Engineer: The target is a RusA family crossover junction endodeoxyribonuclease from Micrococcaceae.

Target sequence: MRDLTFFVPGKAAAQGSKKHVGRGVMVEMSKDLPAWRAAVARAARDAYTGDHAIDAPVSVALTVYIQKPKTTKFRHYPAGPPDADKLQRGCGDALTASGVIRDDARIVHWDAWKRWATDDTPPGALITITTLEEA

Starting nanobody sequence: QVQLVESGGRLVQTGGSLRLSCAASGDTSSINLMGWFRQAPGKEREFVAAIFTRSGSAYYADSVAGRFTISRDNAKNTVALQMNSLKPEDTAIYYCAAFVAGYLGKPSNYWGQGTQVTVSS

The two are predicted to dock like this:
Amino acid sequence: MRDLTFFVPGKAAAQGSKKHVGRGVMVEMSKDLPAWRAAVARAARDAYTGDHAIDAPVSVALTVYIQKPKTTKFRHYPAGPPDADKLQRGCGDALTASGVIRDDARIVHWDAWKRWATDDTPPGALITITTLEEA
Amino acid sequence: QVQLVESGGRLVQTGGSLRLSCAASGDTSSINLMGWFRQAPGKEREFVAAIFTRSGSAYYADSVAGRFTISRDNAKNTVALQMNSLKPEDTAIYYCAAFVAGYLGKPSNYWGQGTQVTVSS
Repeated sequence: MRDLTFFVPGKAAAQGSKKHVGRGVMVEMSKDLPAWRAAVARAARDAYTGDHAIDAPVSVALTVYIQKPKTTKFRHYPAGPPDADKLQRGCGDALTASGVIRDDARIVHWDAWKRWATDDTPPGALITITTLEEA
Repeated sequence: QVQLVESGGRLVQTGGSLRLSCAASGDTSSINLMGWFRQAPGKEREFVAAIFTRSGSAYYADSVAGRFTISRDNAKNTVALQMNSLKPEDTAIYYCAAFVAGYLGKPSNYWGQGTQVTVSS
């Protein structure tokens, strides 16, 4: 069993929120989504040293650190947007697009958290990919 | 075991430009990302920009996109942040950061001591 762990700094953005702005154009509710997804894919590709996509069952641990707003009723956990399940979807799509995993169907287990960022755990995502079986 | 040293922070006028530099030393071969964060008084630390050390691809926070450019000098293990069209809200301590990916362990994040940028009206 092998773990690959990397951090992607930035403001995590969730897929699934879009706004129609005319002329058939759809705009993500989060302006950061294209940059964020590309950053995750690039970080995964740069961290992975294998010649071929992982084509075996994997477990993915994802912790998203969110910058705490000045005011929030959620003192201890970021229980507002973005949604954790949408962050997982975006992460799986990015890992597949990066060529690190063959298909996000290979992800048989998710361990996903949203947490407030701190000085020691800045805004971004900590991602661990664990291969559960040798291919 | 990575040491980061920022330089270049100073007082500038609104609309001015400034270039920050960050030199990495030590065990730098495993750094996959370098970037800049900033922290204004009374605010939480926020992401500014990052650059991938292998590809040279860069990405930016919305608040600085189009005004700031991050670049990298492979020969010197340095990262620079060119800041143009500066505004008073860009006033902050700017921290250089380096991120190391790893097998069999936690990734490591390294931080510089920070460099003060002040943008006056």

Analyst: All structures and binding outcomes here are computed predictions, and none comes from an assay.

Engineer: The first candidate carries Y103P/P107L, both in the binder's CDR3. How does it fare?

Analyst: It scores far below the starting design. Originally, binder Tyr103 rests against target Leu4 and Thr49 and hydrogen-bonds to Thr49, including its backbone, while binder Pro107 lies on target Thr5 and Leu126. The candidate has no reliable predicted pose, so its new contacts are unknown. Proline at 103 removes the aromatic ring and hydroxyl and constrains the backbone, which may matter, but the pairing leaves the cause open.

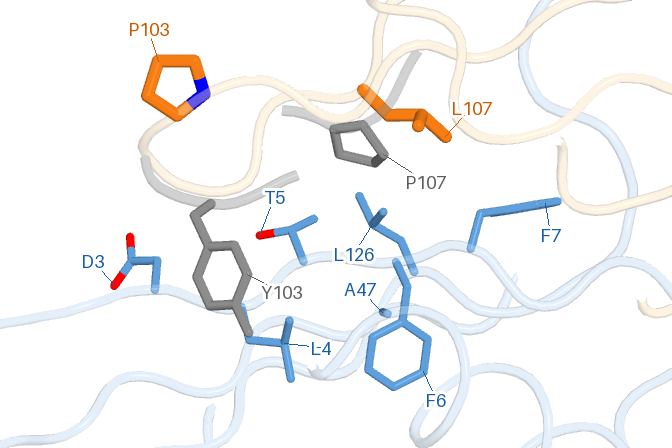
Y103P/P107L near target Leu4, Thr5, Phe7 and Leu126, with old side chains in gray, new ones in orange and target residues in blue. The close-ups each come from a single predicted structure, whose polar contacts are dashed; a bond that most other predictions lack is treated as absent in the text.

Engineer: What about A101I/G102L, also in CDR3?

Analyst: The calculation strongly disfavors it, and the starting design remains the current lead. There, binder Ala101 sits against target Phe6 and Ala47, and binder Gly102 forms a backbone-to-backbone hydrogen bond with Thr5 on a target strand. The candidate cannot be placed with confidence. Such a close approach probably leaves little room for larger, branched side chains.

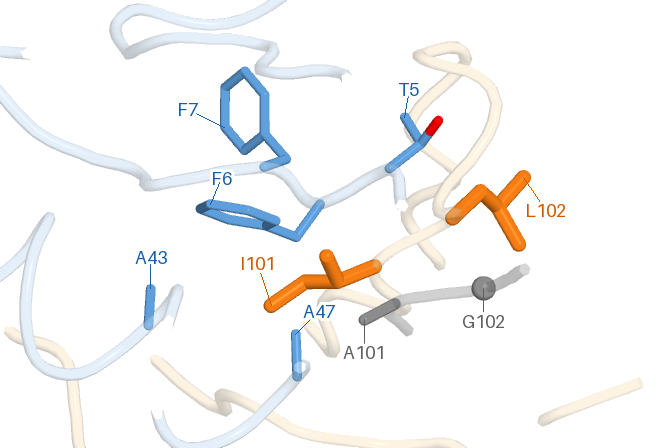
A101I/G102L laid onto the earlier pose, with target Thr5, Phe6, Phe7 and Ala47.

Engineer: And A101I alone?

Analyst: It is far inferior by the score, again without a dependable pose. This time the loss belongs to one mutation. Alanine offers target Phe6 and Ala47 just a methyl group, and I infer that isoleucine, though also hydrophobic, is too bulky for that spot or distorts the loop.

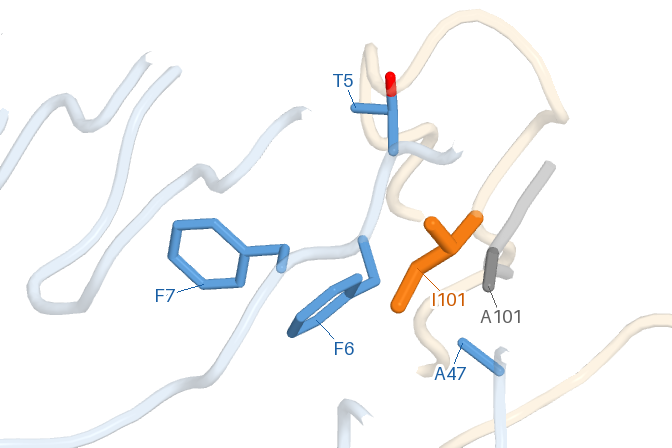
A101I laid onto the earlier pose, with target Thr5, Phe6, Phe7 and Ala47.

Engineer: How does Y59F/Y103F do, with a mutation each in CDR2 and CDR3?

Analyst: It scores far below the current lead. Binder Tyr59 contacts target Pro9 and Ala39 and hydrogen-bonds to the Pro9 backbone, while binder Tyr103 bonds to target Thr49. Phenylalanine keeps each ring but drops the hydroxyl. That suggests at least one hydroxyl is useful, although no trustworthy complex emerges and neither mutation is isolated.

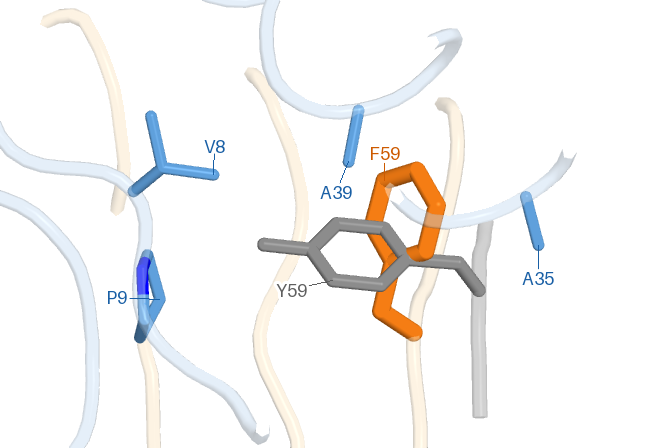
Y59F beside target Val8, Pro9, Ala35 and Ala39.

Engineer: What happens with F52Y/A101G?

Analyst: This pair is heavily disfavored by the calculation. Binder Phe52, in CDR2, lies against Ala39, Arg42 and Ala43 on a target helix, and tyrosine adds a polar group that may be awkward to bury there. Glycine at binder position 101 removes the methyl facing target Phe6 and Ala47 and makes the backbone more flexible. Either could be responsible, and the pose is too uncertain to say more.

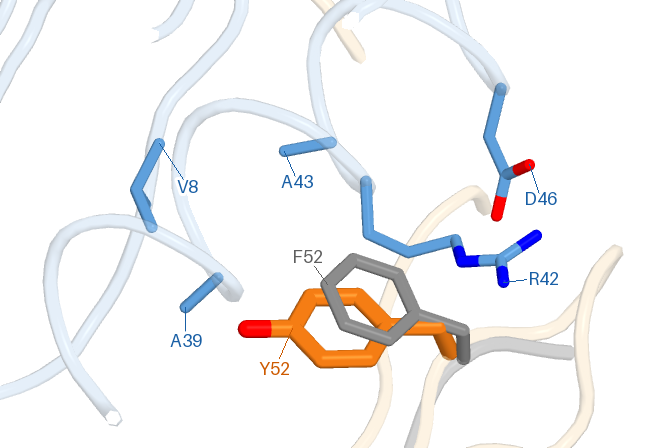
F52Y laid onto the earlier pose, with target Ala39, Arg42, Ala43 and Asp46.

Engineer: What does L104S do in CDR3?

Analyst: It scores above the starting design and becomes the current lead. Binder Leu104 has a backbone-to-backbone hydrogen bond with target Asp3, whereas Ser104 keeps no persistent contact with the target. The contacts therefore do not explain the gain. Possibly a small polar residue suits a position where leucine's hydrophobic side chain has no target surface to cover.

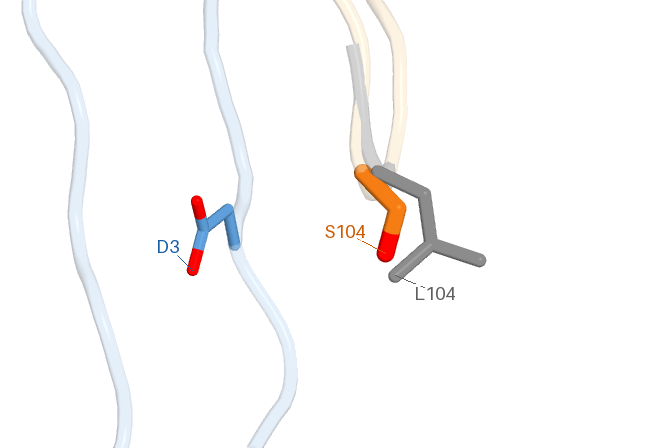
L104S next to target Asp3.

Engineer: With Ser104 in place, how does A101M/N109I compare?

Analyst: By the score it is far inferior. Binder Asn109, in CDR3, has no lasting target contact in the current lead, and the candidate gives no reliable pose to show what isoleucine does. Methionine is more flexible than isoleucine but still much larger than binder Ala101. Crowding near target Phe6 and Ala47 would fit the A101I result, though N109I may contribute.

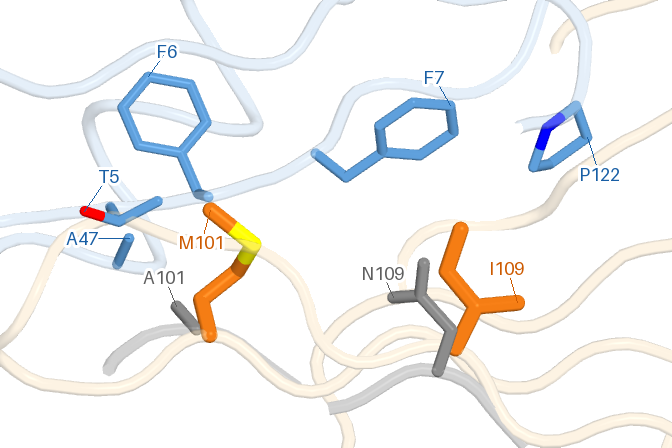
A101M/N109I laid onto the earlier pose, with target Phe6, Phe7, Ala47 and Pro122.

Engineer: And P107L as a single mutation?

Analyst: It scores about level with the current lead and is not kept. Binder Pro107 touches target Thr5 and Leu126, while Leu107 touches Phe7 and Leu126. Leucine suits those hydrophobic strand residues, but exchanging one contact for another appears to be an even trade. This also hints that Y103P is the more damaging part of the first candidate, although the background now includes Ser104.

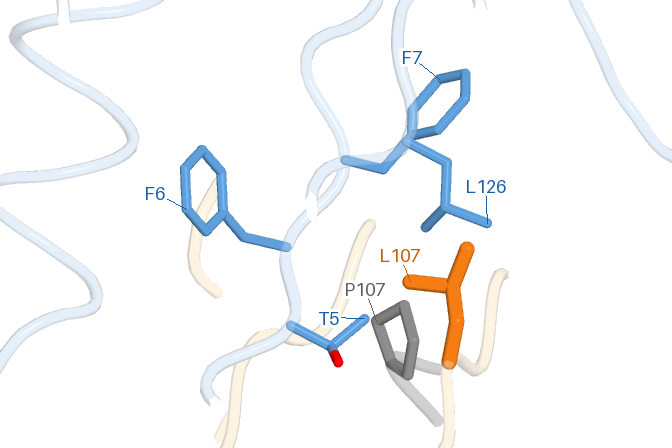
P107L among target Thr5, Phe6, Phe7 and Leu126.

Engineer: What is the result for S55T in CDR2?

Analyst: The calculation strongly disfavors it. Binder Ser55 rests against target Arg42, whereas Thr55 hydrogen-bonds through its backbone to target Asp46. Binder Phe52 also trades target Ala39 for Asp46. Farther away, binder Phe37 loses target Pro123, and binder Arg45 loses target Asp119. The extra methyl seems to alter how CDR2 meets the helix, at a cost to framework contacts in this background.

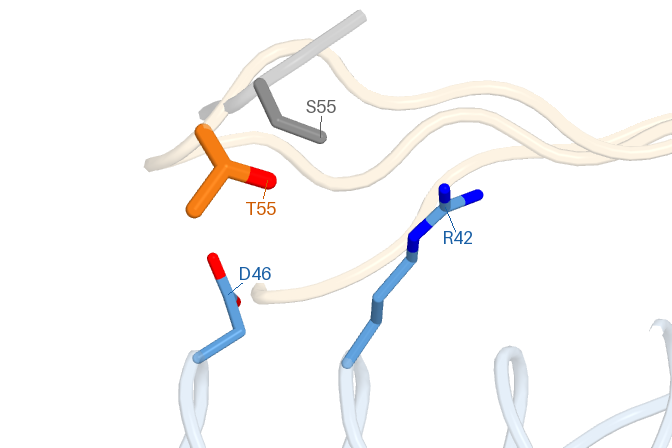
S55T with target Arg42 and Asp46.

Engineer: How about L33V/V100T, in CDR1 and CDR3?

Analyst: This candidate is superior by the score, so both mutations join L104S in the current lead. Binder Val33 keeps leucine's contact with target Pro9 using a smaller side chain. Binder Val100 has no stable target contact, and Thr100 only grazes target Phe6 and Phe7. Elsewhere, binder Phe99 gains contact with target Pro122, and binder Pro107 with target Phe6. The benefit may come from CDR3 settling more closely, but neither mutation can take the credit alone.

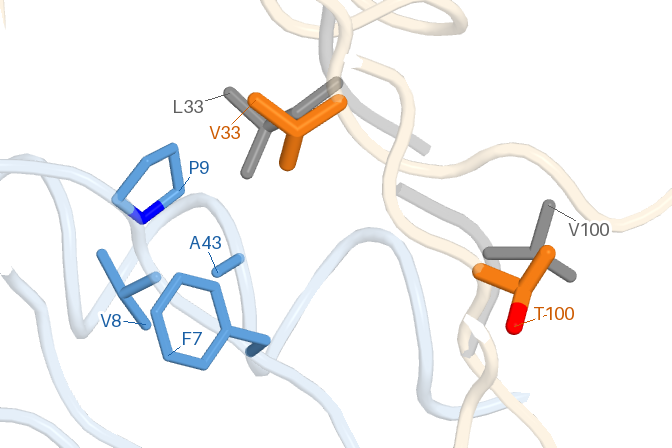
L33V/V100T near target Phe7, Val8, Pro9 and Ala43.

Engineer: What does Y103P do by itself?

Analyst: It scores below the current lead. Binder Tyr103 gives up its packing against target Leu4 and Thr49 and its hydrogen bonds to Thr49, and Pro103 merely brushes target Asp3 and Thr5. Binder Ser55 picks up hydrogen bonds to target Asp46, but these apparently do not make up for tyrosine's reach and polar tip.

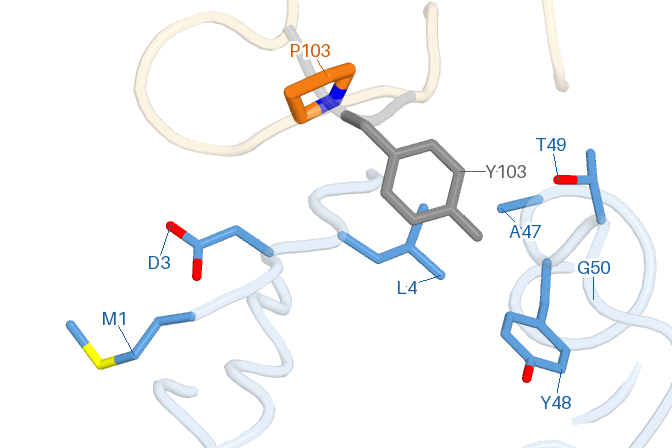
Y103P with target Asp3, Leu4, Tyr48 and Thr49.

Engineer: How does the combination S55T/P107L/N109T fare?

Analyst: It is favored by the calculation and becomes the current lead. The pose shifts, and binder residue 55 moves from target Arg42 to Asp46, where threonine both packs and hydrogen-bonds through its backbone and side chain. Binder Leu107 exchanges proline's contacts with target Thr5 and Phe6 for Phe7 and Thr121, keeping Leu126. Binder Asn109 by now bonds to the backbone of target Asp120, and Thr109 retains that bond while also nestling against Asp120 and Pro122.

Elsewhere, binder Phe52 reaches target Asp46, and binder Arg54 adds hydrogen bonds to target Arg45 and Asp46. Binder Asn32, Phe37 and Glu44 lose interactions with target Ala43, Pro123 and Gln67, respectively. Threonine's hydroxyl and methyl plausibly let it bond and pack at both sites. Since S55T alone scores far lower and P107L alone is neutral on an earlier lead, their value seems to depend on the accompanying residues.

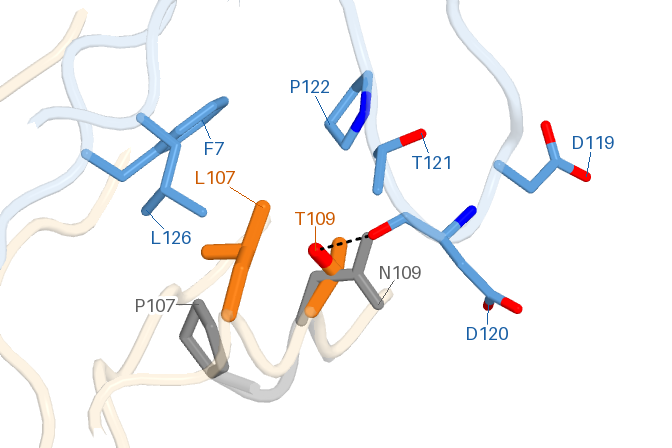
P107L/N109T with the old binder laid onto the new pose, near target Phe7, Asp120, Thr121, Pro122 and Leu126.

Engineer: What about A58P in CDR2?

Analyst: It is inferior by the score. Both alanine and proline make only glancing contact with target Arg42, so the local contacts explain little. Binder Thr109 does lose its packing against target Asp120. Proline restricts the backbone and removes an amide hydrogen, which might disturb how the binder sits.

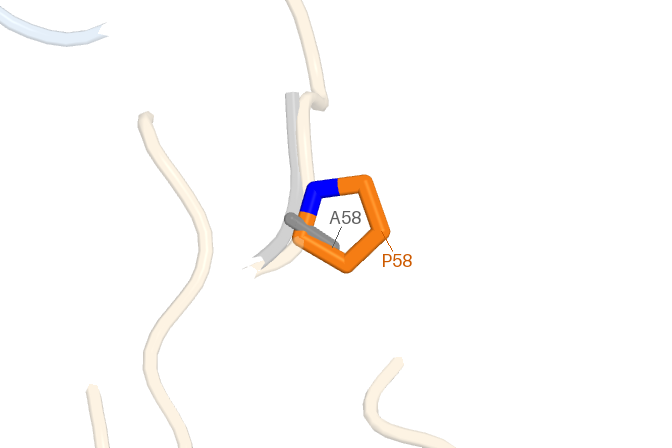
A58P, with no target residue close enough to be drawn.

Engineer: And its neighbor, S57E?

Analyst: The score is essentially unchanged, and the current lead keeps serine. Binder Ser57 lies against target Arg42. Glu57 preserves that contact and adds salt bridges to target Arg42 and Arg45. The charges are complementary, but the cost of stripping water from them and ordering flexible side chains may cancel the benefit.

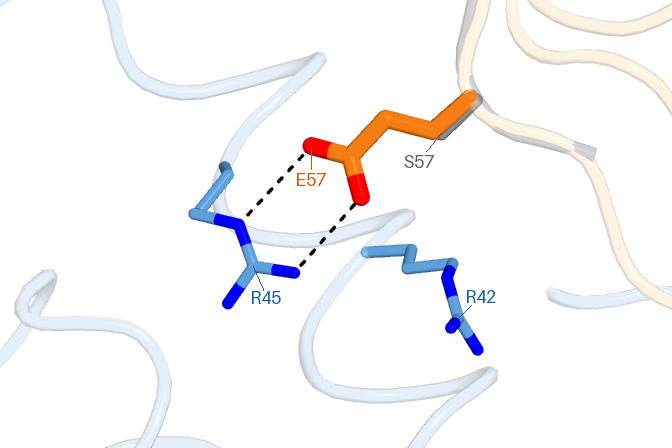
S57E beside target Arg42 and Arg45.

Engineer: How does V33T/F52Y/T55S compare?

Analyst: It scores far below the current lead. Binder Thr33 still touches target Pro9, but brings a hydroxyl to a nonpolar contact. Binder Tyr52 keeps phenylalanine's contacts with target Arg42, Ala43 and Asp46 and adds a hydrogen bond to the Ala39 backbone. Binder Ser55 retains the hydrogen bonds to target Asp46 but loses threonine's packing there. Binder Arg54, Ser57 and Thr109 also stop packing against target Thr49, Arg42 and Asp120, respectively. The looser fit probably outweighs the new bond, though no single mutation can be blamed.

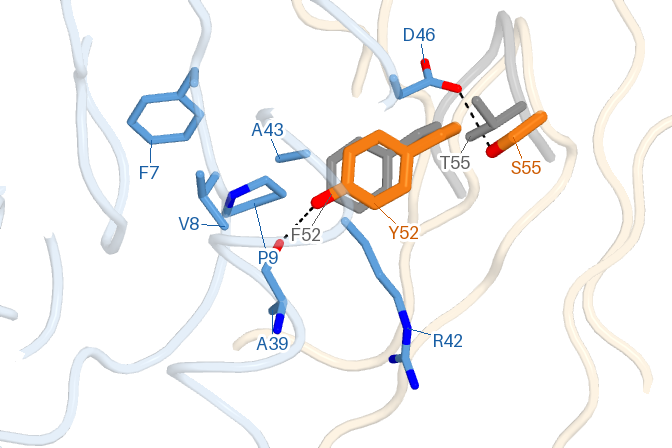
F52Y/T55S near target Ala39, Arg42, Ala43 and Asp46.

Engineer: Which design is best overall?

Analyst: The one carrying L33V/S55T/V100T/L104S/P107L/N109T, which scores far above the starting design and has a confidently predicted interface.

Final sequence: QVQLVESGGRLVQTGGSLRLSCAASGDTSSINVMGWFRQAPGKEREFVAAIFTRTGSAYYADSVAGRFTISRDNAKNTVALQMNSLKPEDTAIYYCAAFTAGYSGKLSTYWGQGTQVTVSS

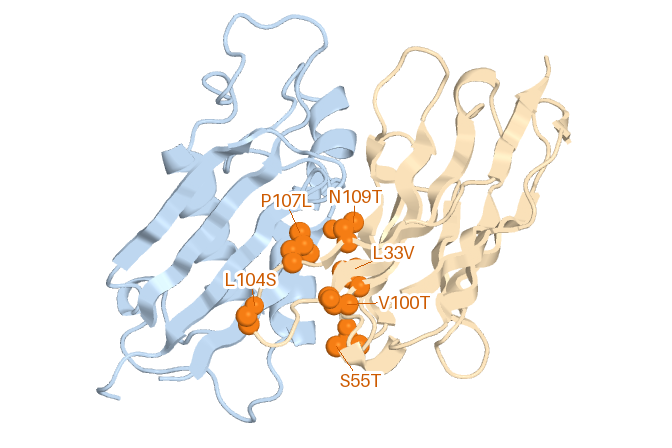
The whole final complex, with the target in pale blue, the binder in pale orange and side chains that differ from the start as orange spheres.

Engineer: So what does this target want from a binder?

Analyst: The predictions favor hydrophobic and aromatic cover over its strands and the nearby loop. Binder Val33, Phe37, Phe47, Tyr59 and Phe99 gather around target Pro9. Binder Phe99 and Leu107 meet target Phe7, while binder Phe37, Phe99, Thr109 and Trp111 cover target Pro122. On the target helix, they favor packing combined with hydrogen bonds, with binder Phe52, Arg54 and Thr55 converging on target Asp46.

Within the binder, Thr55, Leu107 and Thr109 are favored as a set, Val33 and Thr100 as a pair, and small, polar Ser104 on its own. The calculation argues for keeping alanine at 101, against target Thr5 in the final pose, and for avoiding bulk there and proline at 58 or 103. Keeping Phe52 and the tyrosines at 59 and 103 is also favored over swapping those aromatics, though that evidence comes from combined mutations. An added salt bridge or hydrogen bond does not ensure better predicted binding, especially when packing is lost elsewhere.